# Fitting a minibinder to a surface of helix faces and a strand edge

A strand edge asks a binder for backbone hydrogen bonds, while the helices beside it ask for close side-chain packing among charged neighbors. Our target, a dinitrogenase iron-molybdenum cofactor biosynthesis domain-containing protein from Methanobacteriaceae, poses both problems at once.

Target sequence: MKIAVASSDQINTDHFGRARGFAIYQWNGDEVEFIEYMENNINPEEKHQWQEGLNILGDCEVIIASQAGMKAKYGIKKANLKLVEDEGTIEEVLERFIKHEKFMSKL

Starting binder, 71 residues: QELELSAAEKKIVRKGMIAFYRKLNAAVEEELEEEEEEYESEFSWYYNPRAVLRVHEYLLNVILARRAAAQ

A model of the two together, with the target as the first chain:
Amino acid sequence: MKIAVASSDQINTDHFGRARGFAIYQWNGDEVEFIEYMENNINPEEKHQWQEGLNILGDCEVIIASQAGMKAKYGIKKANLKLVEDEGTIEEVLERFIKHEKFMSKL
Amino acid sequence: QELELSAAEKKIVRKGMIAFYRKLNAAVEEELEEEEEEYESEFSWYYNPRAVLRVHEYLLNVILARRAAAQ
């Protein structure tokens, strides 16, 4: 499972539509491994560029972002992606994601 | 979590999680002004982990209370 974390500084999560890029992780059911940082081809002075972010996420299954606007949420849902809205460092949000997924896997 | 759940207890927790997700996703889908769609799994397309982790703790406490009442 590939996880894309919206981030501009590669330390903290960021807004899906404004992030400079996405930190890509591989999750094997137990731990995550950093793969790459993919830069988003957006103009940081413009708004509502969530479509460009969505286009670069190819084979990702999960998006983690501090927030996403309603139009972006609609696009993510229609693309059959999972959206996890969470704020914090990338490490913190990944830890919470893993904790939830492991809890559910035991049911 | 080190708490071992019986099959019956897992069913209770799964039902609680499904109910929570339905409420959460219904609110977002209403704001999107779209038709309702059936989801294939117990896990939704959208969630907030901080709220969900609190629901985990709540449901586990429900299980512990049921065990105490059965003694």
């Amino acid at each position: 499972m590939k996880i894309a974390v919206a981030s501009s500084d590669q330390i903290n999560t960021d807004h899906f539509g404004r992030a400079r890029g996405f930190a890509i992780y591989q999750w094997n059911g137990d731990e995550v491994e950093f793969i790459e940082y993919m830069e988003n081809n957006i103009n940081p002075e413009e708004k509502h560029q969530w479509q460009e972010g969505l286009n670069i996420l190819g084979d990702c299954e999960v998006i983690i972002a501090s927030q996403a606007g309603m139009k972006a949420k609609y696009g993510i849902k229609k693309a059959n992606l999972k959206l996890v809205e969470d704020e914090g460092t990338i490490e913190e949000v990944l830890e919470r994601f893993i904790k939830h997924e492991k809890f559910m896997s035991k049911l | 979590q080190e708490l071992e759940l019986s099959a019956a207890e897992k069913k209770i927790v799964r039902k609680g999680m499904i109910a929570f997700y339905r409420k959460l996703n219904a609110a977002v889908e209403e704001e999107l002004e779209e038709e309702e769609e059936e989801y294939e799994s117990e896990f939704s397309w959208y969630y907030n982990p901080r709220a969900v982790l609190r629901v985990h703790e709540y449901l586990l406490n429900v299980i512990l209370a049921r065990r105490a009442a059965a003694q």

The binder's first helix touches target M70, Y74 and H100 through L107. Its long loop pairs with the target strand at L83 and E85, and its second helix lies along target R96, K99, H100 and F103.

Structures and outcomes here are computed, not measured in an assay. Each variant is compared with the parent, the best design so far. Mutated positions always belong to the binder, and the residues they contact to the target.

## E36->P, W45->F and H56->E

This variant is predicted to engage the target more strongly than the starting parent, and becomes the new parent. In the loop, F45 keeps tryptophan's packing on target K73 and K77 and its backbone bond to L83, and adds I76. On the second helix, E56 preserves histidine's hydrogen bond to H100 and packing on H100 and F103. P36 makes no lasting contact, though proline may stiffen the loop. No mutation can be credited alone.

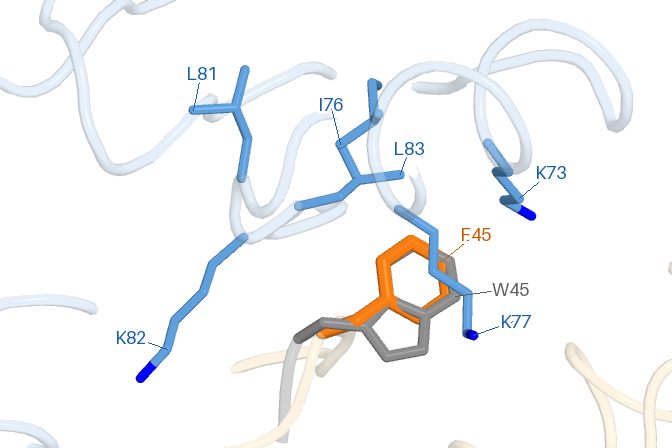
W45->F near target K73, I76, K77 and L83, with the old side chain gray, the new one orange and the target blue. Throughout, dashed lines are the polar contacts of just the one model drawn; the text counts only contacts that most of the models share.

## L5->Q, L32->F and L53->I

Predicted binding strength seems lower than the parent's, so the parent stays. Position 5 still only grazes target L107, and F32 keeps leucine's contacts with M70 and Y74. I53, however, loses leucine's packing on R96, K99 and H100, while binder E56 and L60 also lose packing. Isoleucine branches close to the backbone, which may unseat the second helix.

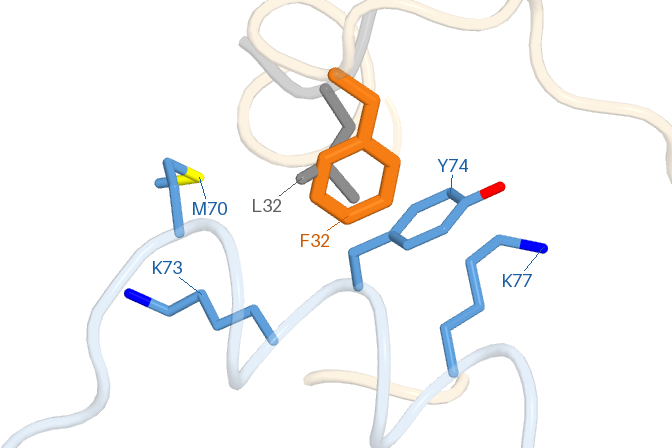
L32->F near target M70, K73, Y74 and K77.

## E2->Q, M17->W and E37->Y

In silico, affinity declines, and the variant is dropped. Removing the charges at 2 and 37 breaks salt bridges to target K106 and K77. On the first helix, W17 adds H100 to methionine's contacts with F103 and M104, but the binder shifts and its R50 loses a salt bridge to target D86. Bulk, lost charge or both could be responsible.

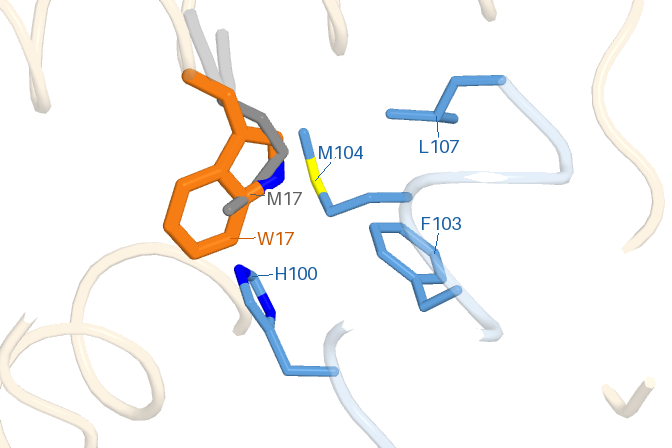
M17->W near target H100, F103, M104 and L107.

## E29->A

The computed binding call for E29->A is about unchanged, and the parent stays. Alanine gives up this first-helix position's packing on target K77, suggesting that the contact contributes little.

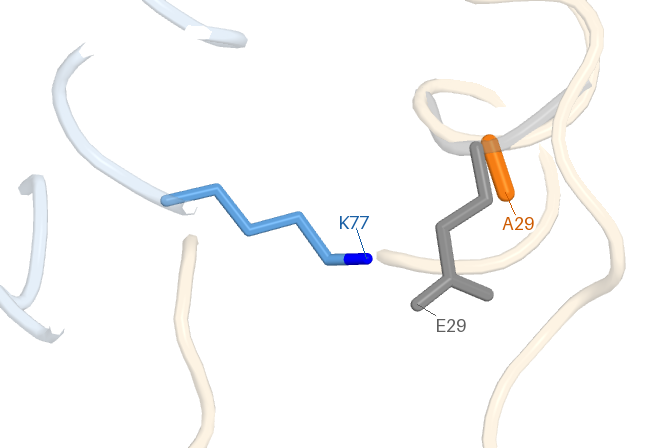
E29->A near target K77.

## N48->H and E56->G

Predicted affinity drops sharply, and neither mutation is kept. Loop position 48 only brushes target E85, before and after. G56 loses the hydrogen bond and packing with H100 and scarcely reaches F103. Glycine also tends to destabilize helices, making it the likelier cause.

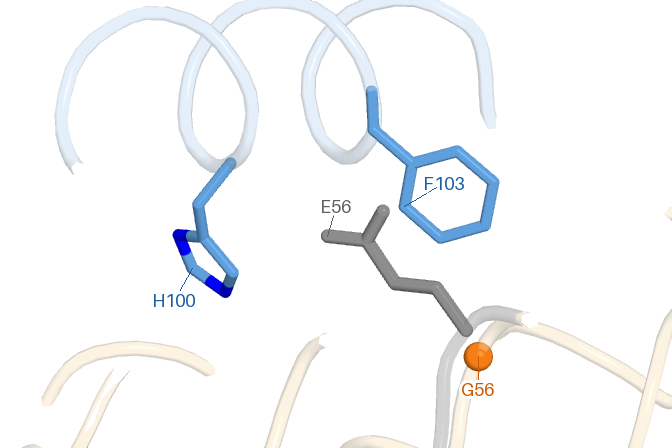
E56->G near target H100 and F103.

## R14->W and S44->E

This variant is predicted to engage the target about as strongly as the parent, which stays. On the first helix, W14 adds target M104 to arginine's packing on L107. In the loop, E44 forms a salt bridge with K82, which serine hardly reached. Binder M17 loses F103, perhaps offsetting these gains.

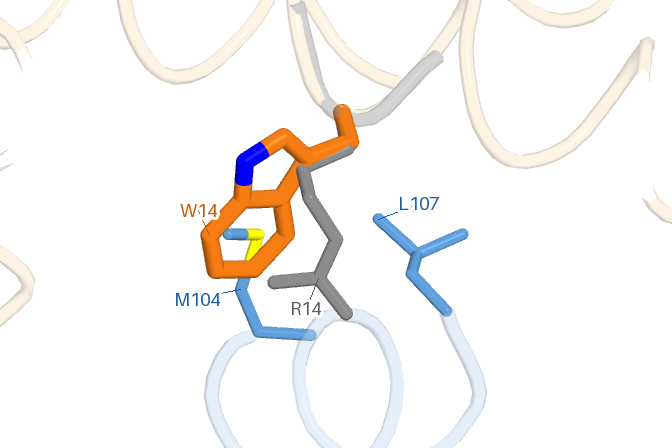
R14->W near target M104 and L107.

## E2->K, V13->E and Y47->H

Predicted binding strength seems far lower, and the variant is discarded. It has no reliable bound arrangement, so only the parent's contacts offer clues. K2 reverses a charge that paired with target K106, E13 puts a charge where valine met nonpolar F103 and L107, and H47 replaces a ring packed on V84, F97 and H100. Any of these could disrupt the interface.

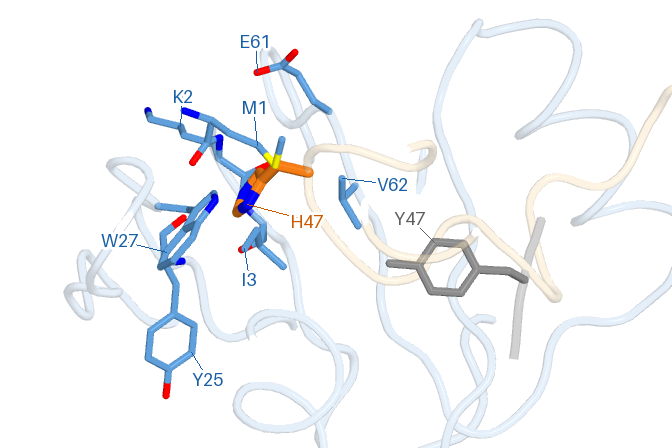
Y47->H, with the variant overlaid on the parent's pose and target M1, K2, I3, Y25, W27, E61 and V62 drawn.

## Y47->I and E56->Q

In silico, affinity falls below the parent's, and both mutations are dropped. I47 keeps the backbone bonds to target L83 and E85 and packs on K82 and V84, but loses tyrosine's contacts with F97, H100 and E101. Q56 retains only F103, and binder L53 loses K99 and H100. The shared retreat from H100 may explain the decline.

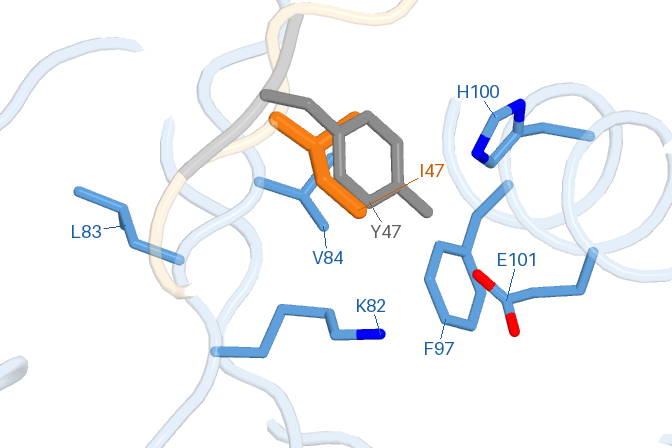
Y47->I near target K82, V84, F97, H100 and E101.

## Y47->L

The computed binding call for Y47->L is an improvement, making this the new parent. Leucine keeps the backbone bonds and the packing on target V84, F97 and H100, giving up tyrosine's hydrogen bond to E101. That bond therefore seems dispensable, and leucine's shape may fit this largely nonpolar pocket better.

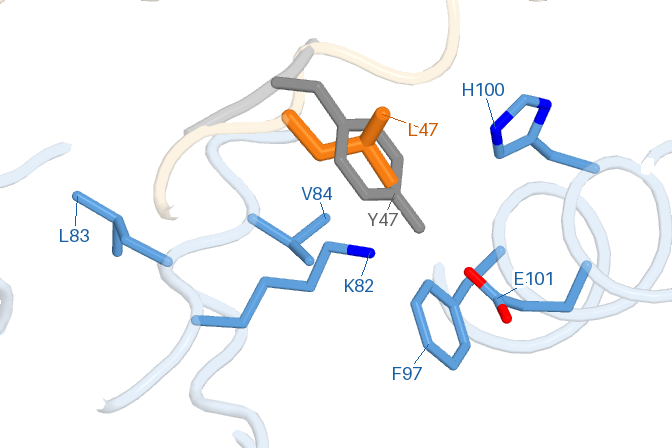
Y47->L near target V84, F97, H100 and E101.

## F45->I and E56->Y

Predicted affinity falls steeply, so the parent stays. No dependable bound structure emerges. I45 removes the ring that lay against target K77, and Y56 puts a bulky ring where glutamate bonded to H100. Their effects cannot be separated.

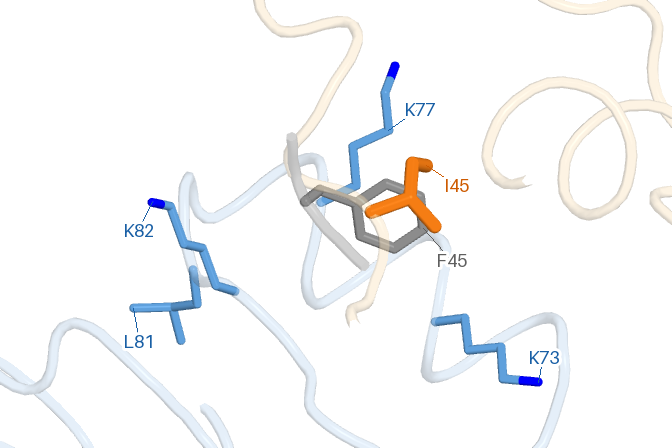
F45->I near target K73, K77, L81 and K82.

## S44->E and V52->A

This variant is predicted to engage the target more strongly and becomes the parent. E44 this time only grazes target K82, like serine, and A52 packs on H100, like valine. The contacts do not explain the gain, although alanine may steady the second helix and glutamate may suit the nearby lysine.

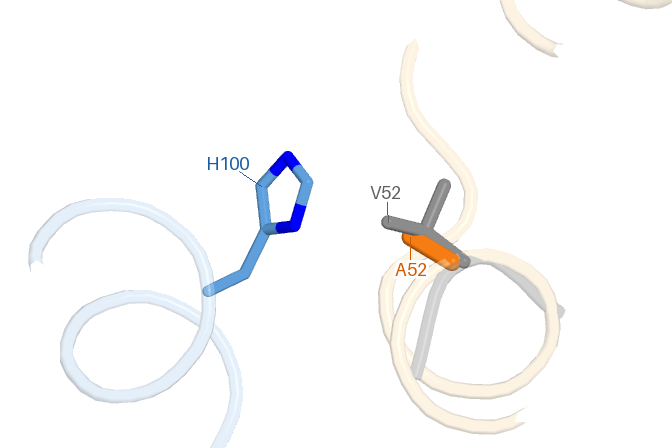
V52->A near target H100.

## E37->D

Predicted binding strength seems about level with the parent's, so glutamate stays. The shorter aspartate loses the salt bridge to target K77, implying that this loop contact matters little.

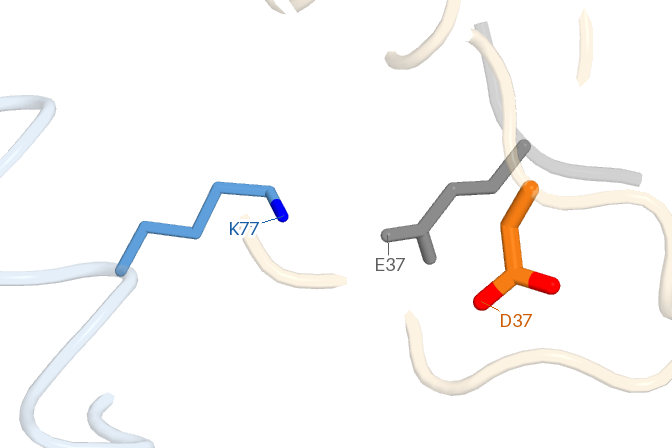
E37->D near target K77.

## E42->L and L47->F

In silico, affinity declines greatly, and the parent is retained. L42 gives a previously unengaged loop position a contact with target M104. F47 keeps the backbone bonds, V84 and H100 but loses K82 and F97, while binder L53 loses H100. The rigid ring may fit less well than leucine, though L42 could also be pulling the loop out of place.

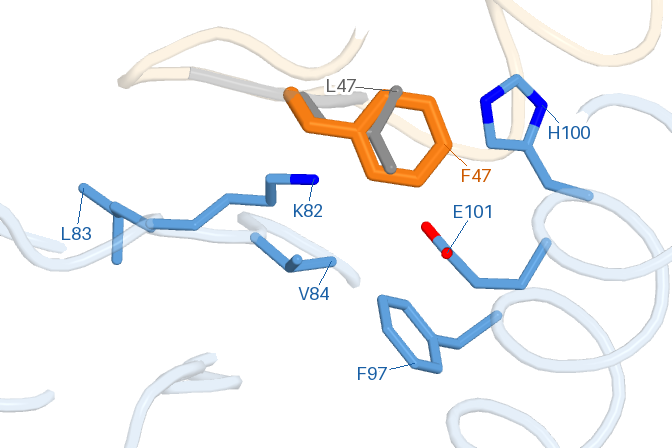
L47->F near target K82, V84, F97 and H100.

## L24->A and E30->K

The computed binding call improves, and both mutations join the parent. Neither first-helix position holds a contact with the target before or after, and binder F45 even loses packing on target K73 and L83. The contacts leave this gain unexplained; an effect on the binder's own fold is possible.

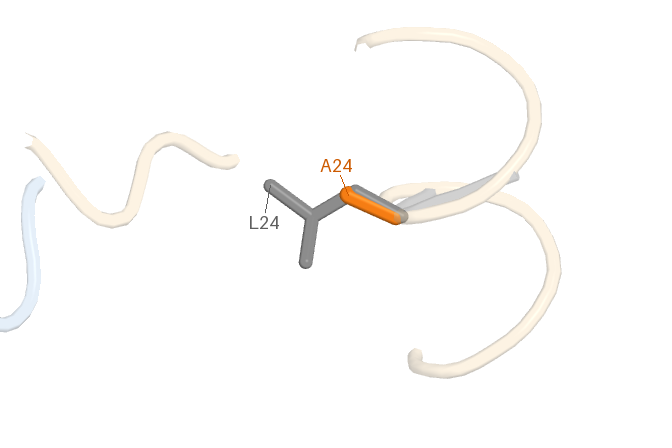
L24->A, with no target residue close enough to draw.

## V13->I, L47->M and E56->V

Predicted affinity goes down sharply, and the variant is dropped. I13 still packs on target F103 and L107, and M47 reproduces leucine's contacts. V56 keeps F103 but loses both packing and hydrogen bonding with H100. That loss is the likeliest cause, since every variant replacing E56 has fared worse, though always alongside other mutations.

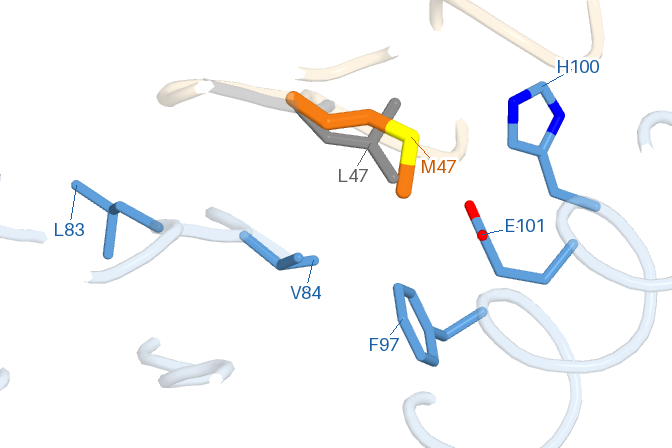
L47->M near target L83, V84, F97 and H100.

## L32->I and E38->D

This variant is predicted to engage the target about as strongly as the parent, which stays. I32 adds target Y74 to leucine's packing on M70 and K73, while loop position 38 remains out of contact. This patch appears to tolerate either aliphatic shape.

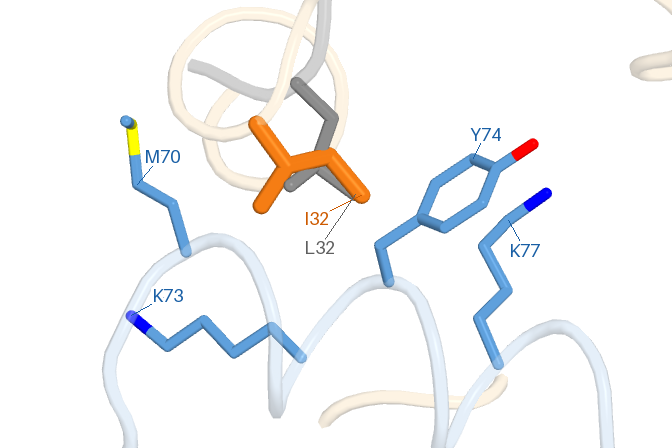
L32->I near target M70, K73, Y74 and K77.

## The resulting design

The best design carries L24->A, E30->K, E36->P, S44->E, W45->F, Y47->L, V52->A and H56->E. It is predicted to bind far more strongly than the starting binder, with a confidently modelled interface.

Final sequence: QELELSAAEKKIVRKGMIAFYRKANAAVEKELEEEPEEYESEFEFYLNPRAALRVEEYLLNVILARRAAAQ

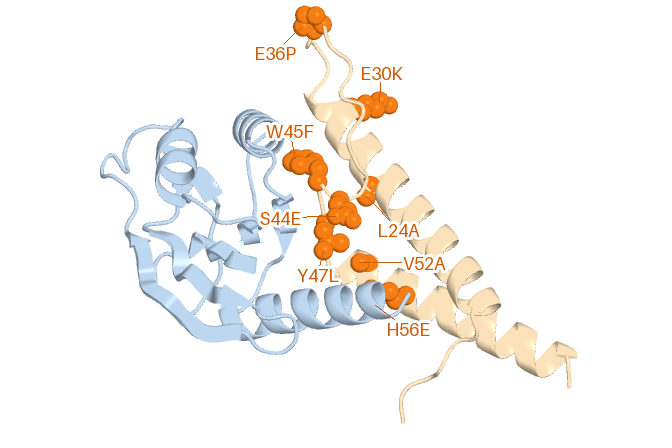
The final complex, with the target pale blue, the binder pale orange and the changed side chains as orange spheres.

## What this target wants

The predictions favor a loop whose backbone pairs with target L83 and E85, with phenylalanine at binder position 45 against K77 and leucine at 47 against V84, F97 and H100. Only Y47->L yields a predicted gain on its own.

On the second helix, they favor leucine at 53, alanine at 52 and a hydrogen bond from 56 to target H100, here made by glutamate. Binder Y21 also bonds to H100, and R50 pairs with target D86. Nonpolar binder residues V13, M17 and L60 cover target F103, with V13 also reaching L107 and M17 reaching M104.

The predictions argue against losing contact with H100 and, less certainly because the mutations came in groups, against charge at 13, bulk at 17 or isoleucine at 53. Side-chain contacts from binder 29 and 37 to target K77 appear individually expendable, and adding contacts does not by itself raise predicted affinity.